# Fitting a helical minibinder to an AraC effector-binding domain

The chemical problem at this site is to cover an uneven, largely hydrophobic surface while accommodating the polar and charged groups scattered through it. The target is an AraC effector-binding domain-containing protein from the Rhizobium/Agrobacterium group, and its helices, strands and loops all contribute to the site. The binder has 66 residues and meets it with two helices. Every structure and effect described here comes from computational prediction, with nothing measured.

Target sequence: MEDLSPRIVGSPSMLMAVITREYAMGEIDGIPAQWQEFNRLYGALEDTVGDVAYGICTHEDGKDGHFNYHTAIEIAEPSSLLPAGFTFLSLPARVYAVFTLDGHVSGIPPLVQRIFTEWLPASGFRHGAFPDMLERYDERFDPKTGTGITEIWIPIES

Starting binder sequence: MIEEIKELFEEAMEEAEEIAEEFLEEYMDDDDEEAYEEAMAYFESIVAVALFIPKVIKLLRKEEEQ

Predicted complex (target, then binder):
């Protein structure tokens, strides 16, 4: 395999409308249902920034054995009229290494494994603290076929 | 460290396959093999990454404490 070559992107802060679920490490079987719920409901949101969906992993210090998974779409500004089940998540401005997968979505797990076993150790960067990772699905991705362009965004610090 | 991360990945893939299969068994008839295989690949991938990342982050933070 050729070496990974991400883009280095400075991103401004982003405001997300999210459905968030907290999972224990051994009880993570709700994620497919979470995506189905998000996909059914997000069309009622207004003021979205494009039709870009995100899967966002975060964790809280001091809560070992748990993490939060957010199914998200970016919005331009807060609204008091969020559909039931949605809340807000602010992502701070960050520098990301952005990795592109062109192909079938089944390539995402091995790509992510290579990021952490091959690229990050050799890069000179450290993994950033928040968010843990973004999976980004825009109009170049076809969810019916599971193919197209997807992006993995990893926060980095020097 | 790298071997530990590879072990975490293998565990995540096995668990994700089981979770995706159980979910699709409940919500999907496998009469259309292409549709089933596509849905399986999609959900397995999402679940695997979600399982993997928190474990890797915990491992990375543990090393920083030393």
């Amino acid at each position: 395999m050729e070496d990974l070559s991400p883009r280095i992107v400075g991103s401004p802060s982003m405001l997300m409308a999210v459905i968030t679920r907290e999972y224990a490490m051994g009880e993570i079987d709700g994620i497919p249902a979470q995506w189905q719920e998000f996909n059914r409901l997000y069309g009622a949101l207004e003021d979205t920034v494009g039709d870009v969906a995100y899967g966002i992993c975060t964790h809280e210090d001091g809560k070992d054995g748990h993490f939060n998974y957010h199914t998200a779409i970016e919005i331009a500004e807060p609204s008091s009229l969020l559909p039931a089940g949605f809340t807000f998540l602010s992502l701070p401005a960050r520098v990301y290494a952005v990795f592109t997968l062109d192909g079938h979505v089944s390539g995402i797990p091995p790509l992510v494994q290579r990021i952490f076993t091959e690229w990050l150790p050799a890069s000179g960067f450290r993994h950033g603290a928040f968010p843990d990772m973004l999976e980004r699905y825009d109009e170049r991705f076809d969810p019916k076929t599971g193919t197209g362009i997807t992006e993995i965004w990893i926060p980095i610090e020097s | 460290m790298i071997e530990e991360i590879k072990e975490l990945f293998e565990e995540a893939m096995e668990e994700a396959e089981e979770i995706a299969e159980e979910f699709l068994e409940e919500y999907m008839d496998d009469d259309d093999e292409e549709a089933y295989e596509e849905a399986m690949a999609y959900f397995e991938s999402i679940v695997a990454v979600a399982l993997f990342i928190p474990k890797v982050i915990k491992l990375l933070r543990k090393e920083e404490e030393q």

In the starting model, the binder's second helix lays a run of nonpolar side chains against target residues including Trp35, Tyr69, Val112 and Met133. Its first helix covers the regions around target Pro32 and Pro109. Each round mutates the incumbent, meaning the best binder so far, and is judged against it.

## Round 1: phenylalanine 23 to threonine

The threonine 23 variant is predicted to engage the target less strongly than the starting design does. Binder Phe23, on the first helix, spreads its ring over Pro32, Ala33 and Gln36 of a target helix. Threonine gives these up and only grazes target Asp29, while binder Val49 and Ala50 lose target Val112 and Tyr69, respectively. A short, partly polar side chain apparently cannot replace the ring's broad face. Phe23 stays.

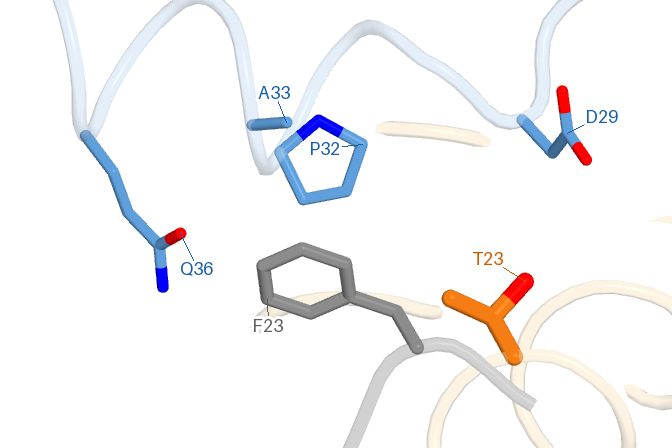
Phenylalanine 23 to threonine, with the old side chain in gray, the new one in orange, and target Asp29, Pro32, Ala33 and Gln36 in blue. Dashes in these pictures mark polar contacts in a single prediction; the discussion ignores those that don't recur across predictions.

## Round 2: isoleucine 2 to leucine, glutamate 38 to methionine, phenylalanine 43 to glycine, isoleucine 57 to glutamate

This variant probably binds far worse, according to the prediction. In the incumbent, binder Ile2 touches target Thr117, Glu38 hydrogen-bonds to target His104, Phe43 covers target Pro32, and Ile57 lies against target His127 and Asp132. The variant cannot be placed reliably, so its contacts are unknown. Glycine may destabilize the second helix, and glutamate may be repelled by target Asp132, but no single mutation can be blamed. All are dropped.

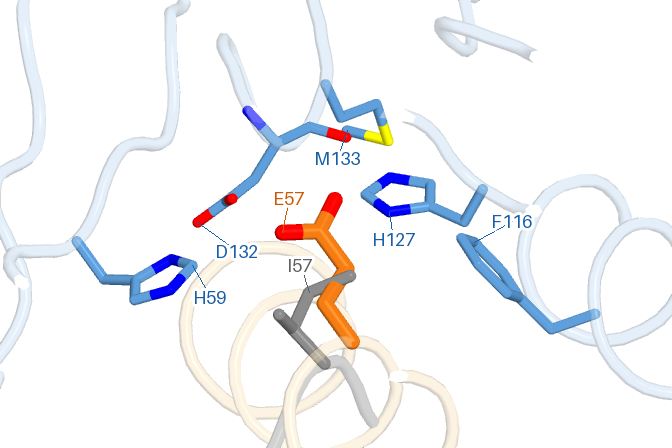
Isoleucine 57 to glutamate, with the variant laid onto the earlier design's pose near target His59, His127 and Asp132.

## Round 3: phenylalanine 9 to valine, glutamate 15 to aspartate, isoleucine 19 to arginine, phenylalanine 43 to tyrosine

Predicted binding after these mutations is far weaker. Beforehand, binder Phe9 covers target Pro109, Pro110 and Gln113, Ile19 meets target Ile28 and Asp29, and Phe43 meets target Pro32. Binder Glu15 has no consistent partner. Again the model finds no dependable placement. Losing the ring at position 9 or putting a long, charged chain at 19 could each spoil a nonpolar contact, though their effects cannot be separated from the others. The starting design remains the incumbent.

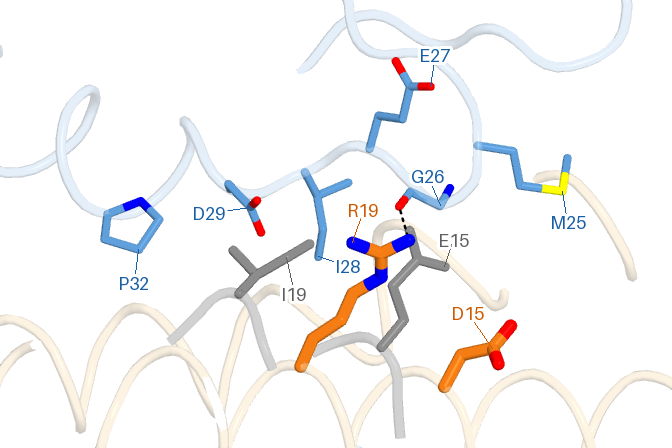
Isoleucine 19 to arginine and glutamate 15 to aspartate, shown with target Met25 through Asp29 and Pro32.

## Round 4: isoleucine 19 to valine

The valine 19 variant is modelled as engaging the target more strongly than the incumbent does. This first-helix residue keeps its contacts with Ile28 and Asp29 in a target loop and, despite being a carbon smaller, adds target Pro32. Elsewhere, binder Ile5 reaches target Phe116, Tyr42 reaches target Gly146, and Val47 reaches target Ile28.

Binder Ser45 loses its hydrogen bond to the backbone of target Val105, and Ile53 loses target Val112. Such scattered changes suggest that a smaller nonpolar side chain lets the whole binder settle differently. Val19 is carried forward.

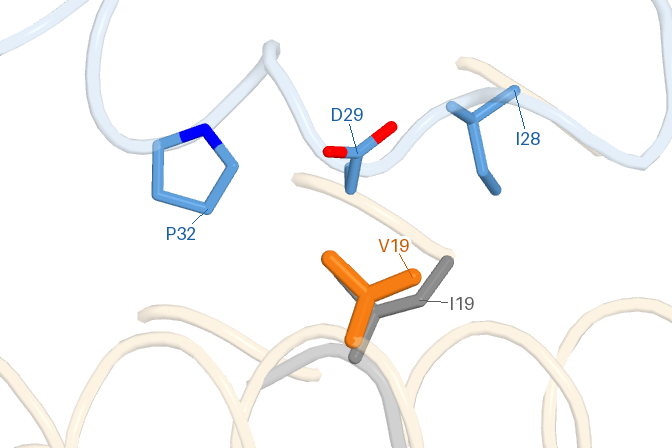
Isoleucine 19 to valine beside target Ile28, Asp29 and Pro32.

## Round 5: phenylalanine 23 to leucine

The leucine 23 variant is expected to bind far worse. Leucine retains target Pro32 but loses Ala33 and Gln36. Binder Val19 also slips off target Pro32, Ile5 off target Phe116, and Ser45 off target Val105. Taken with the threonine result, this suggests that position 23 needs the reach and flat surface of a ring, and that hydrophobicity alone is insufficient. Phe23 is retained.

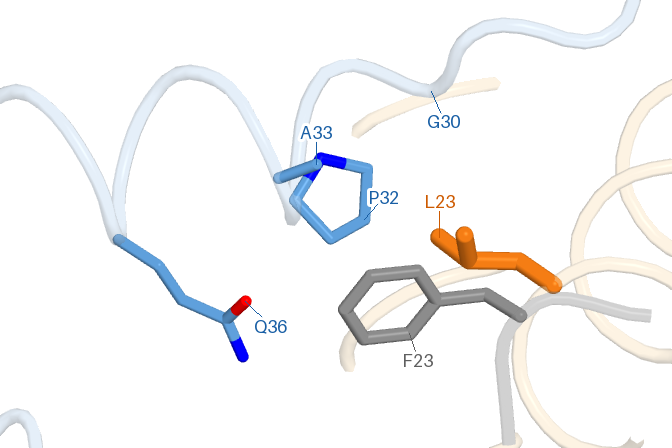
Phenylalanine 23 to leucine, with target Gly30, Pro32, Ala33 and Gln36.

## Round 6: phenylalanine 9 to tyrosine

Computed binding after phenylalanine 9 to tyrosine is about the same. From the first helix, either ring covers target Pro109, Pro110 and Gln113. Aromatic faces generally sit well against proline, and the added hydroxyl shows no hydrogen bond to the target. New contacts from binder Ala50 to target Ile31 and from binder Ile53 to target Val112 bring no clear benefit. The incumbent keeps Phe9.

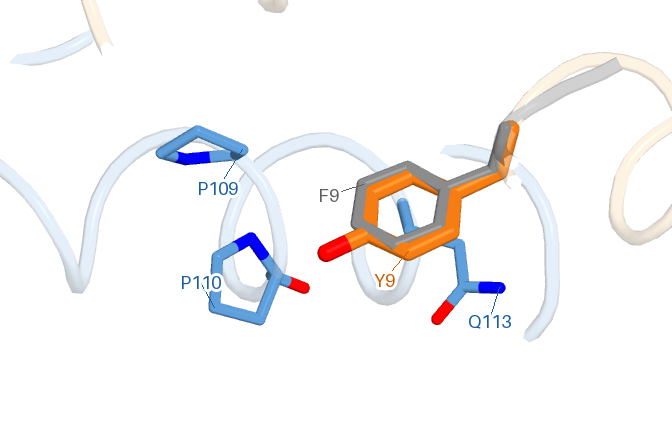
Phenylalanine 9 to tyrosine next to target Pro109, Pro110 and Gln113.

## Round 7: valine 19 to glutamine

In the prediction, the glutamine 19 variant engages the target far less strongly than the incumbent does. Glutamine still touches target Ile28 and hydrogen-bonds to its backbone, but abandons target Asp29 and Pro32. Binder Ile5 loses target Phe116, although the second helix picks up contacts with target Met25, Ile31 and Phe67.

An amide must shed water to enter an interface, and the new hydrogen bond plausibly fails to repay both that cost and the loss of valine's compact fit. Val19 stays.

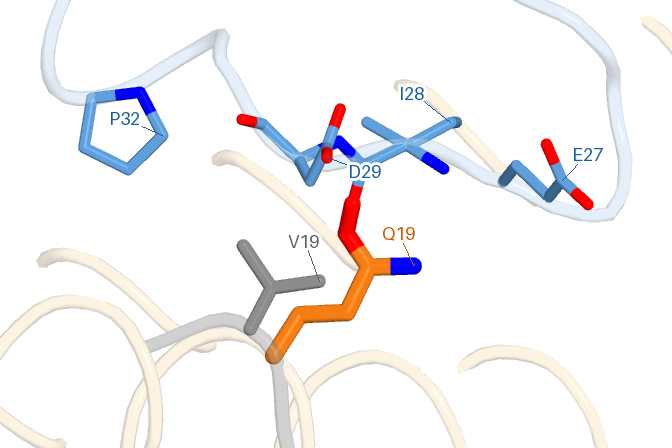
Valine 19 to glutamine among target Glu27, Ile28, Asp29 and Pro32.

## Round 8: isoleucine 53 to phenylalanine

The phenylalanine 53 variant probably binds worse, as modelled. Binder Ile53, on the second helix, sits against target Cys57, Phe116 and Met133. The ring keeps these and adds target Asp132, and binder Ser45 regains its hydrogen bond to target Val105. On the first helix, however, Val19 loses target Ile28 and Pro32, and Ile5 loses target Phe116. The extra bulk may lever that helix away from its partners. The mutation is discarded.

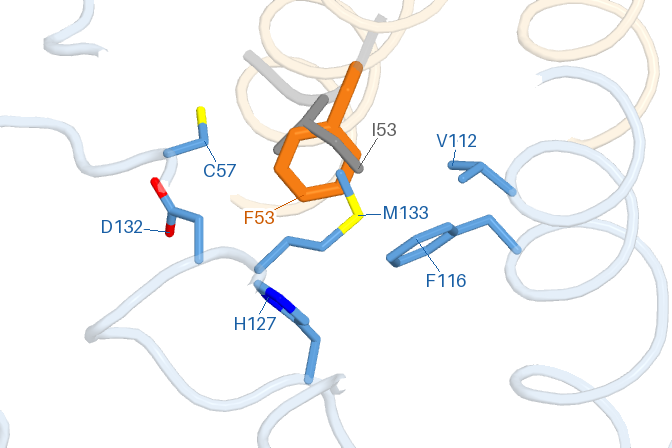
Isoleucine 53 to phenylalanine, with target residues including Cys57, Phe116, Asp132 and Met133.

## Round 9: proline 54 to alanine

Binding after proline 54 to alanine is predicted to be stronger. Binder Pro54 touches target Met25 and Phe67, whereas alanine here touches only Phe67. Nearby, binder Ile57 trades target His127 for His59, and Lys58 reaches target Met25. Binder Ser45 gains a hydrogen bond to the backbone of target Ser106, while Val49 loses target Pro109 and Met133.

These mixed changes do not explain the gain by themselves. Proline lacks the backbone NH that a helix uses for hydrogen bonding, so alanine may permit a more regular second helix. Ala54 joins Val19 in the incumbent.

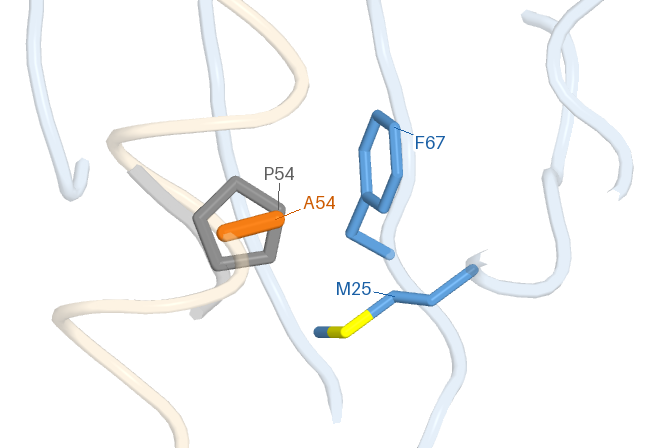
Proline 54 to alanine beside target Met25 and Phe67.

## Round 10: isoleucine 57 to valine

The valine 57 variant is computed to engage the target about as strongly as the incumbent does. Late in the second helix, both side chains rest against target His59 and Asp132, so isoleucine's extra carbon seems dispensable. Binder Leu60 gains contact with target Phe116 without changing the outcome. Ile57 remains.

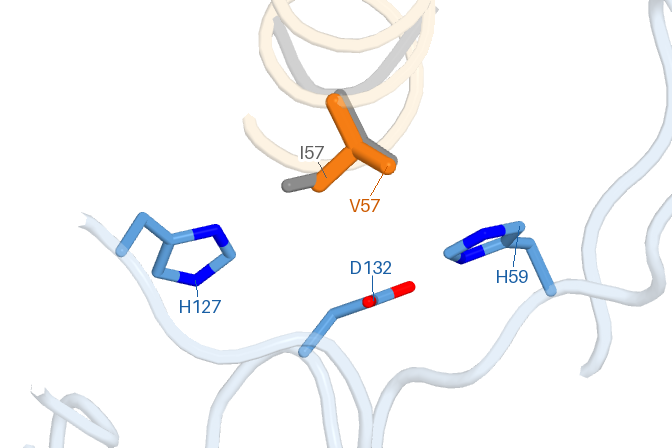
Isoleucine 57 to valine near target His59, His127 and Asp132.

## Round 11: leucine 51 to alanine

The alanine 51 variant is expected to bind about equally well. Binder Leu51 extends from the second helix to target Met25 and Ile28, while alanine only brushes Ile28. Binder Val49 meanwhile exchanges target Val112 for Pro109 and Glu135. Either leucine's contacts with this loop contribute little, or the adjustment elsewhere compensates for them. The incumbent keeps Leu51.

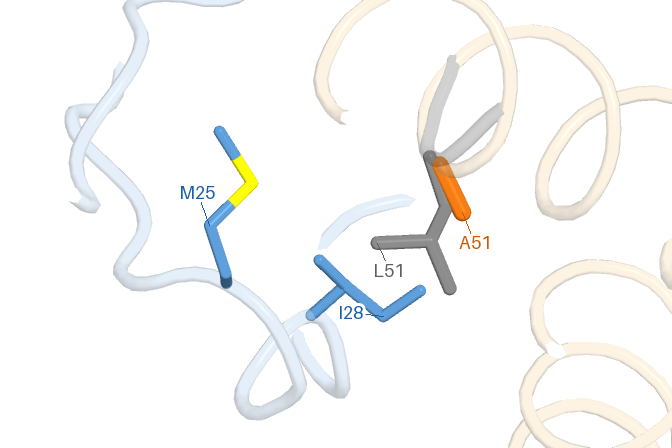
Leucine 51 to alanine, with target Met25 and Ile28.

## Round 12: methionine 28 to valine

Modelled binding after methionine 28 to valine is essentially unchanged. This binder position lies in the loop between the helices, and neither side chain makes lasting contact with the target, which likely explains the indifference. Binder Val49 loses target Val112 at no evident cost. Met28 stays in the binder.

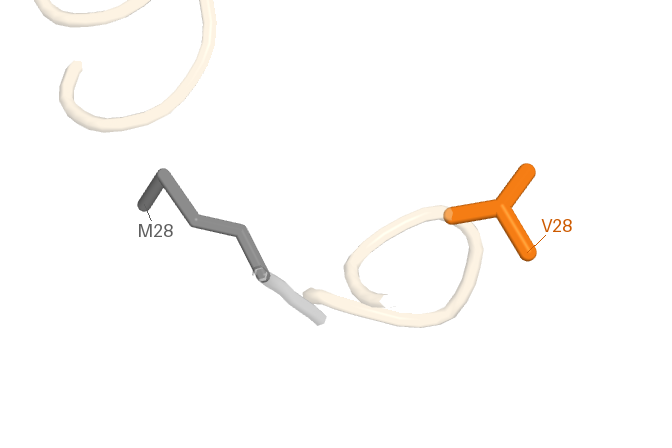
Methionine 28 to valine, with the old binder laid onto the new pose and no target residue close enough to draw.

## Round 13: serine 45 to tyrosine, alanine 54 to leucine, lysine 55 to valine, arginine 61 to valine

This variant is predicted to engage the target far less strongly than the incumbent does. All the mutations fall on the second helix. Binder Ser45 had fitted against target Val105 and Pro109 while hydrogen-bonding to the backbone of target Ser106. Binder Ala54 had met target Phe67, Lys55 had skimmed target Met25, and Arg61 had rested on target His59.

No trustworthy bound arrangement emerges for the variant. Crowding by tyrosine or leucine is plausible, as is a helix weakened by the valines, but the cause is unresolved. None is kept.

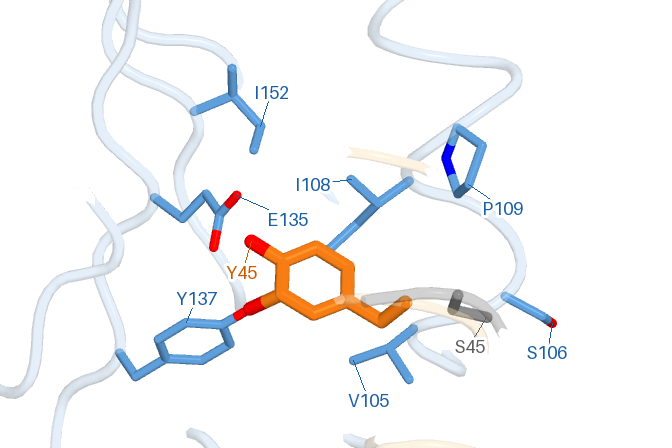
Serine 45 to tyrosine, with target residues including Val105, Ser106, Pro109 and Tyr137.

## Round 14: phenylalanine 52 to leucine

By prediction, the leucine 52 variant probably binds about as well as the incumbent. Binder Phe52, on the second helix, contacts target Val112 and Gln113, and leucine keeps Val112 while exchanging Gln113 for Pro109. Binder Leu60 gains target Phe116, as Ser45 loses target Pro109 and Val49 loses target Val112. An aliphatic side chain seems adequate here, unlike at position 23. With no gain, Phe52 stays.

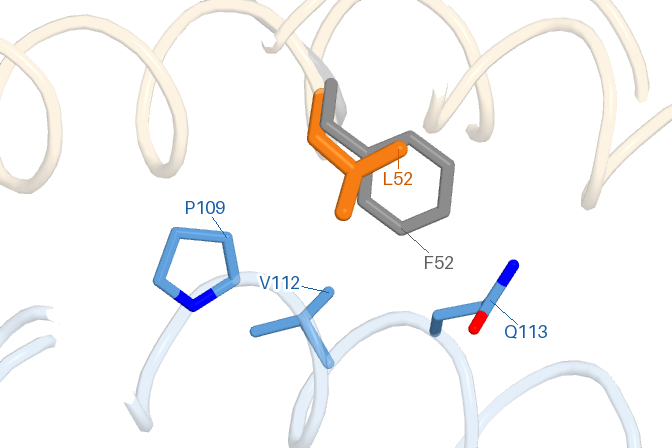
Phenylalanine 52 to leucine beside target Pro109, Val112 and Gln113.

## Round 15: isoleucine 2 to alanine, glutamate 38 to asparagine, tyrosine 42 to leucine, valine 56 to threonine

Predicted binding after these mutations is stronger. Binder Ala2 still touches target Thr117, and Thr56 still touches target Phe116. The visible changes cluster early in the second helix, opposite a target loop. Where binder Glu38 only grazed target Thr145, Asn38 rests against it and hydrogen-bonds to the backbone of target Lys144. Binder Leu42 keeps tyrosine's contact with target Val105 and exchanges target Gly146 for Phe141 and Pro143.

The hydrogen bond from binder Ser45 moves from target Ser106 back to Val105, and binder Val49 recovers target Pro109 and Met133. A closer fit to the loop is a reasonable explanation, although no mutation is tested alone. All four are carried forward.

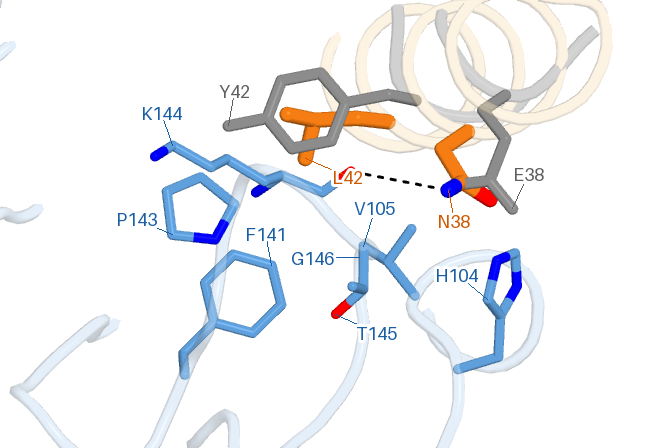
Tyrosine 42 to leucine and glutamate 38 to asparagine, with target residues including Val105, Phe141, Pro143, Lys144 and Thr145.

## Round 16: leucine 60 to phenylalanine

The phenylalanine 60 variant is modelled as engaging the target far less strongly than the incumbent does. Near the end of the second helix, either side chain touches target Phe116. With the ring present, though, binder Thr56 loses that same partner, Ala2 loses target Thr117, and Leu51 loses target Met25. The larger group may prop this end of the binder away from the surface. Leu60 is retained.

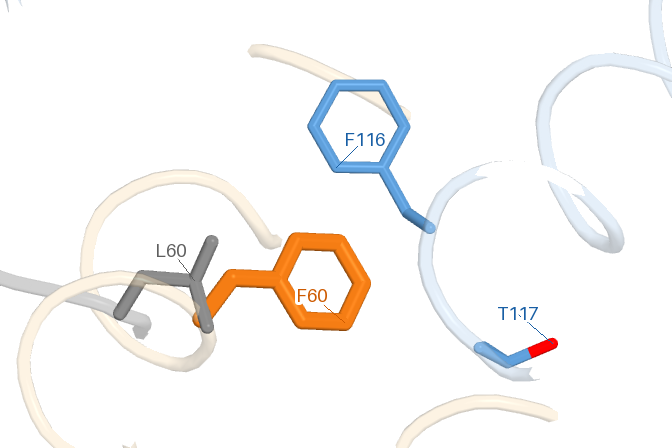
Leucine 60 to phenylalanine next to target Phe116 and Thr117.

## Round 17: isoleucine 57 to valine

On the updated incumbent, the valine 57 variant is again expected to bind about equally well. Binder Ile57 now contacts target His59, His127 and Asp132, and valine loses only His127. That contact appears to matter little. Ile57 stays.

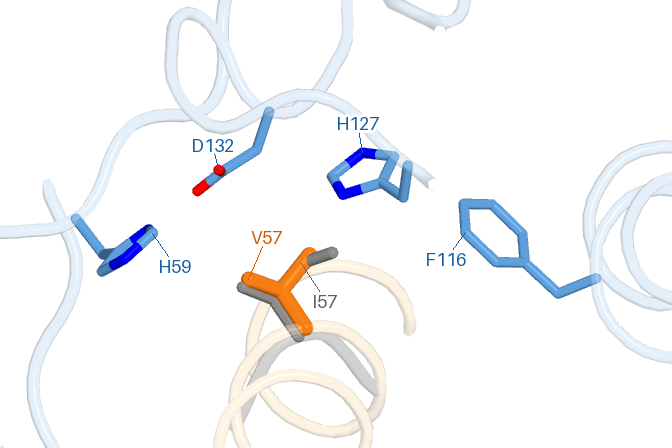
Isoleucine 57 to valine, with target His59, Phe116, His127 and Asp132.

## The resulting design

The best design overall is the incumbent from round 15, which differs from the start by Ala2, Val19, Asn38, Leu42, Ala54 and Thr56. It is predicted to bind far better than the starting design, and its interface is modelled with confidence.

Final binder sequence: MAEEIKELFEEAMEEAEEVAEEFLEEYMDDDDEEAYENAMALFESIVAVALFIAKTIKLLRKEEEQ

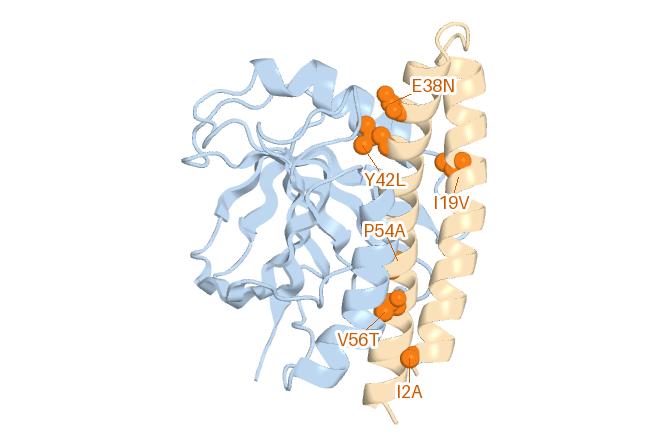
The whole final complex, with the target in pale blue, the binder in pale orange, and side chains that differ from the start as orange spheres.

## What this target wants from a binder

The predictions favor a largely nonpolar second helix with modestly sized side chains at its center. Binder Ile46, Val49, Ala50 and Ile53 cover target Trp35, Tyr69, Val112 and Met133, and alanine is preferred to proline at binder position 54. Toward the target's loops, the favored arrangement has binder Leu42 against target Phe141 and Pro143, with short polar side chains at 38 and 45 hydrogen-bonding to target backbone. Support for Asn38 and Leu42 comes only as a set with Ala2 and Thr56. The final model also has a hydrogen bond from binder Tyr27 to target Gln36 and a salt bridge from binder Arg61 to target Asp64, neither tested on its own.

On the first helix, the predictions favor compact, nonpolar valine at 19 and phenylalanine at 23, both against target Pro32. Either phenylalanine or tyrosine serves at 9, over target Pro109 and Pro110. Binder positions 28, 51, 52 and 57 each tolerate the smaller nonpolar residue tried there.

The computed results argue against removing the ring at 23, placing a long polar side chain at 19, or enlarging 53 or 60 to phenylalanine. They favor side chains that leave both helices seated, even over ones that offer an extra local contact or hydrogen bond.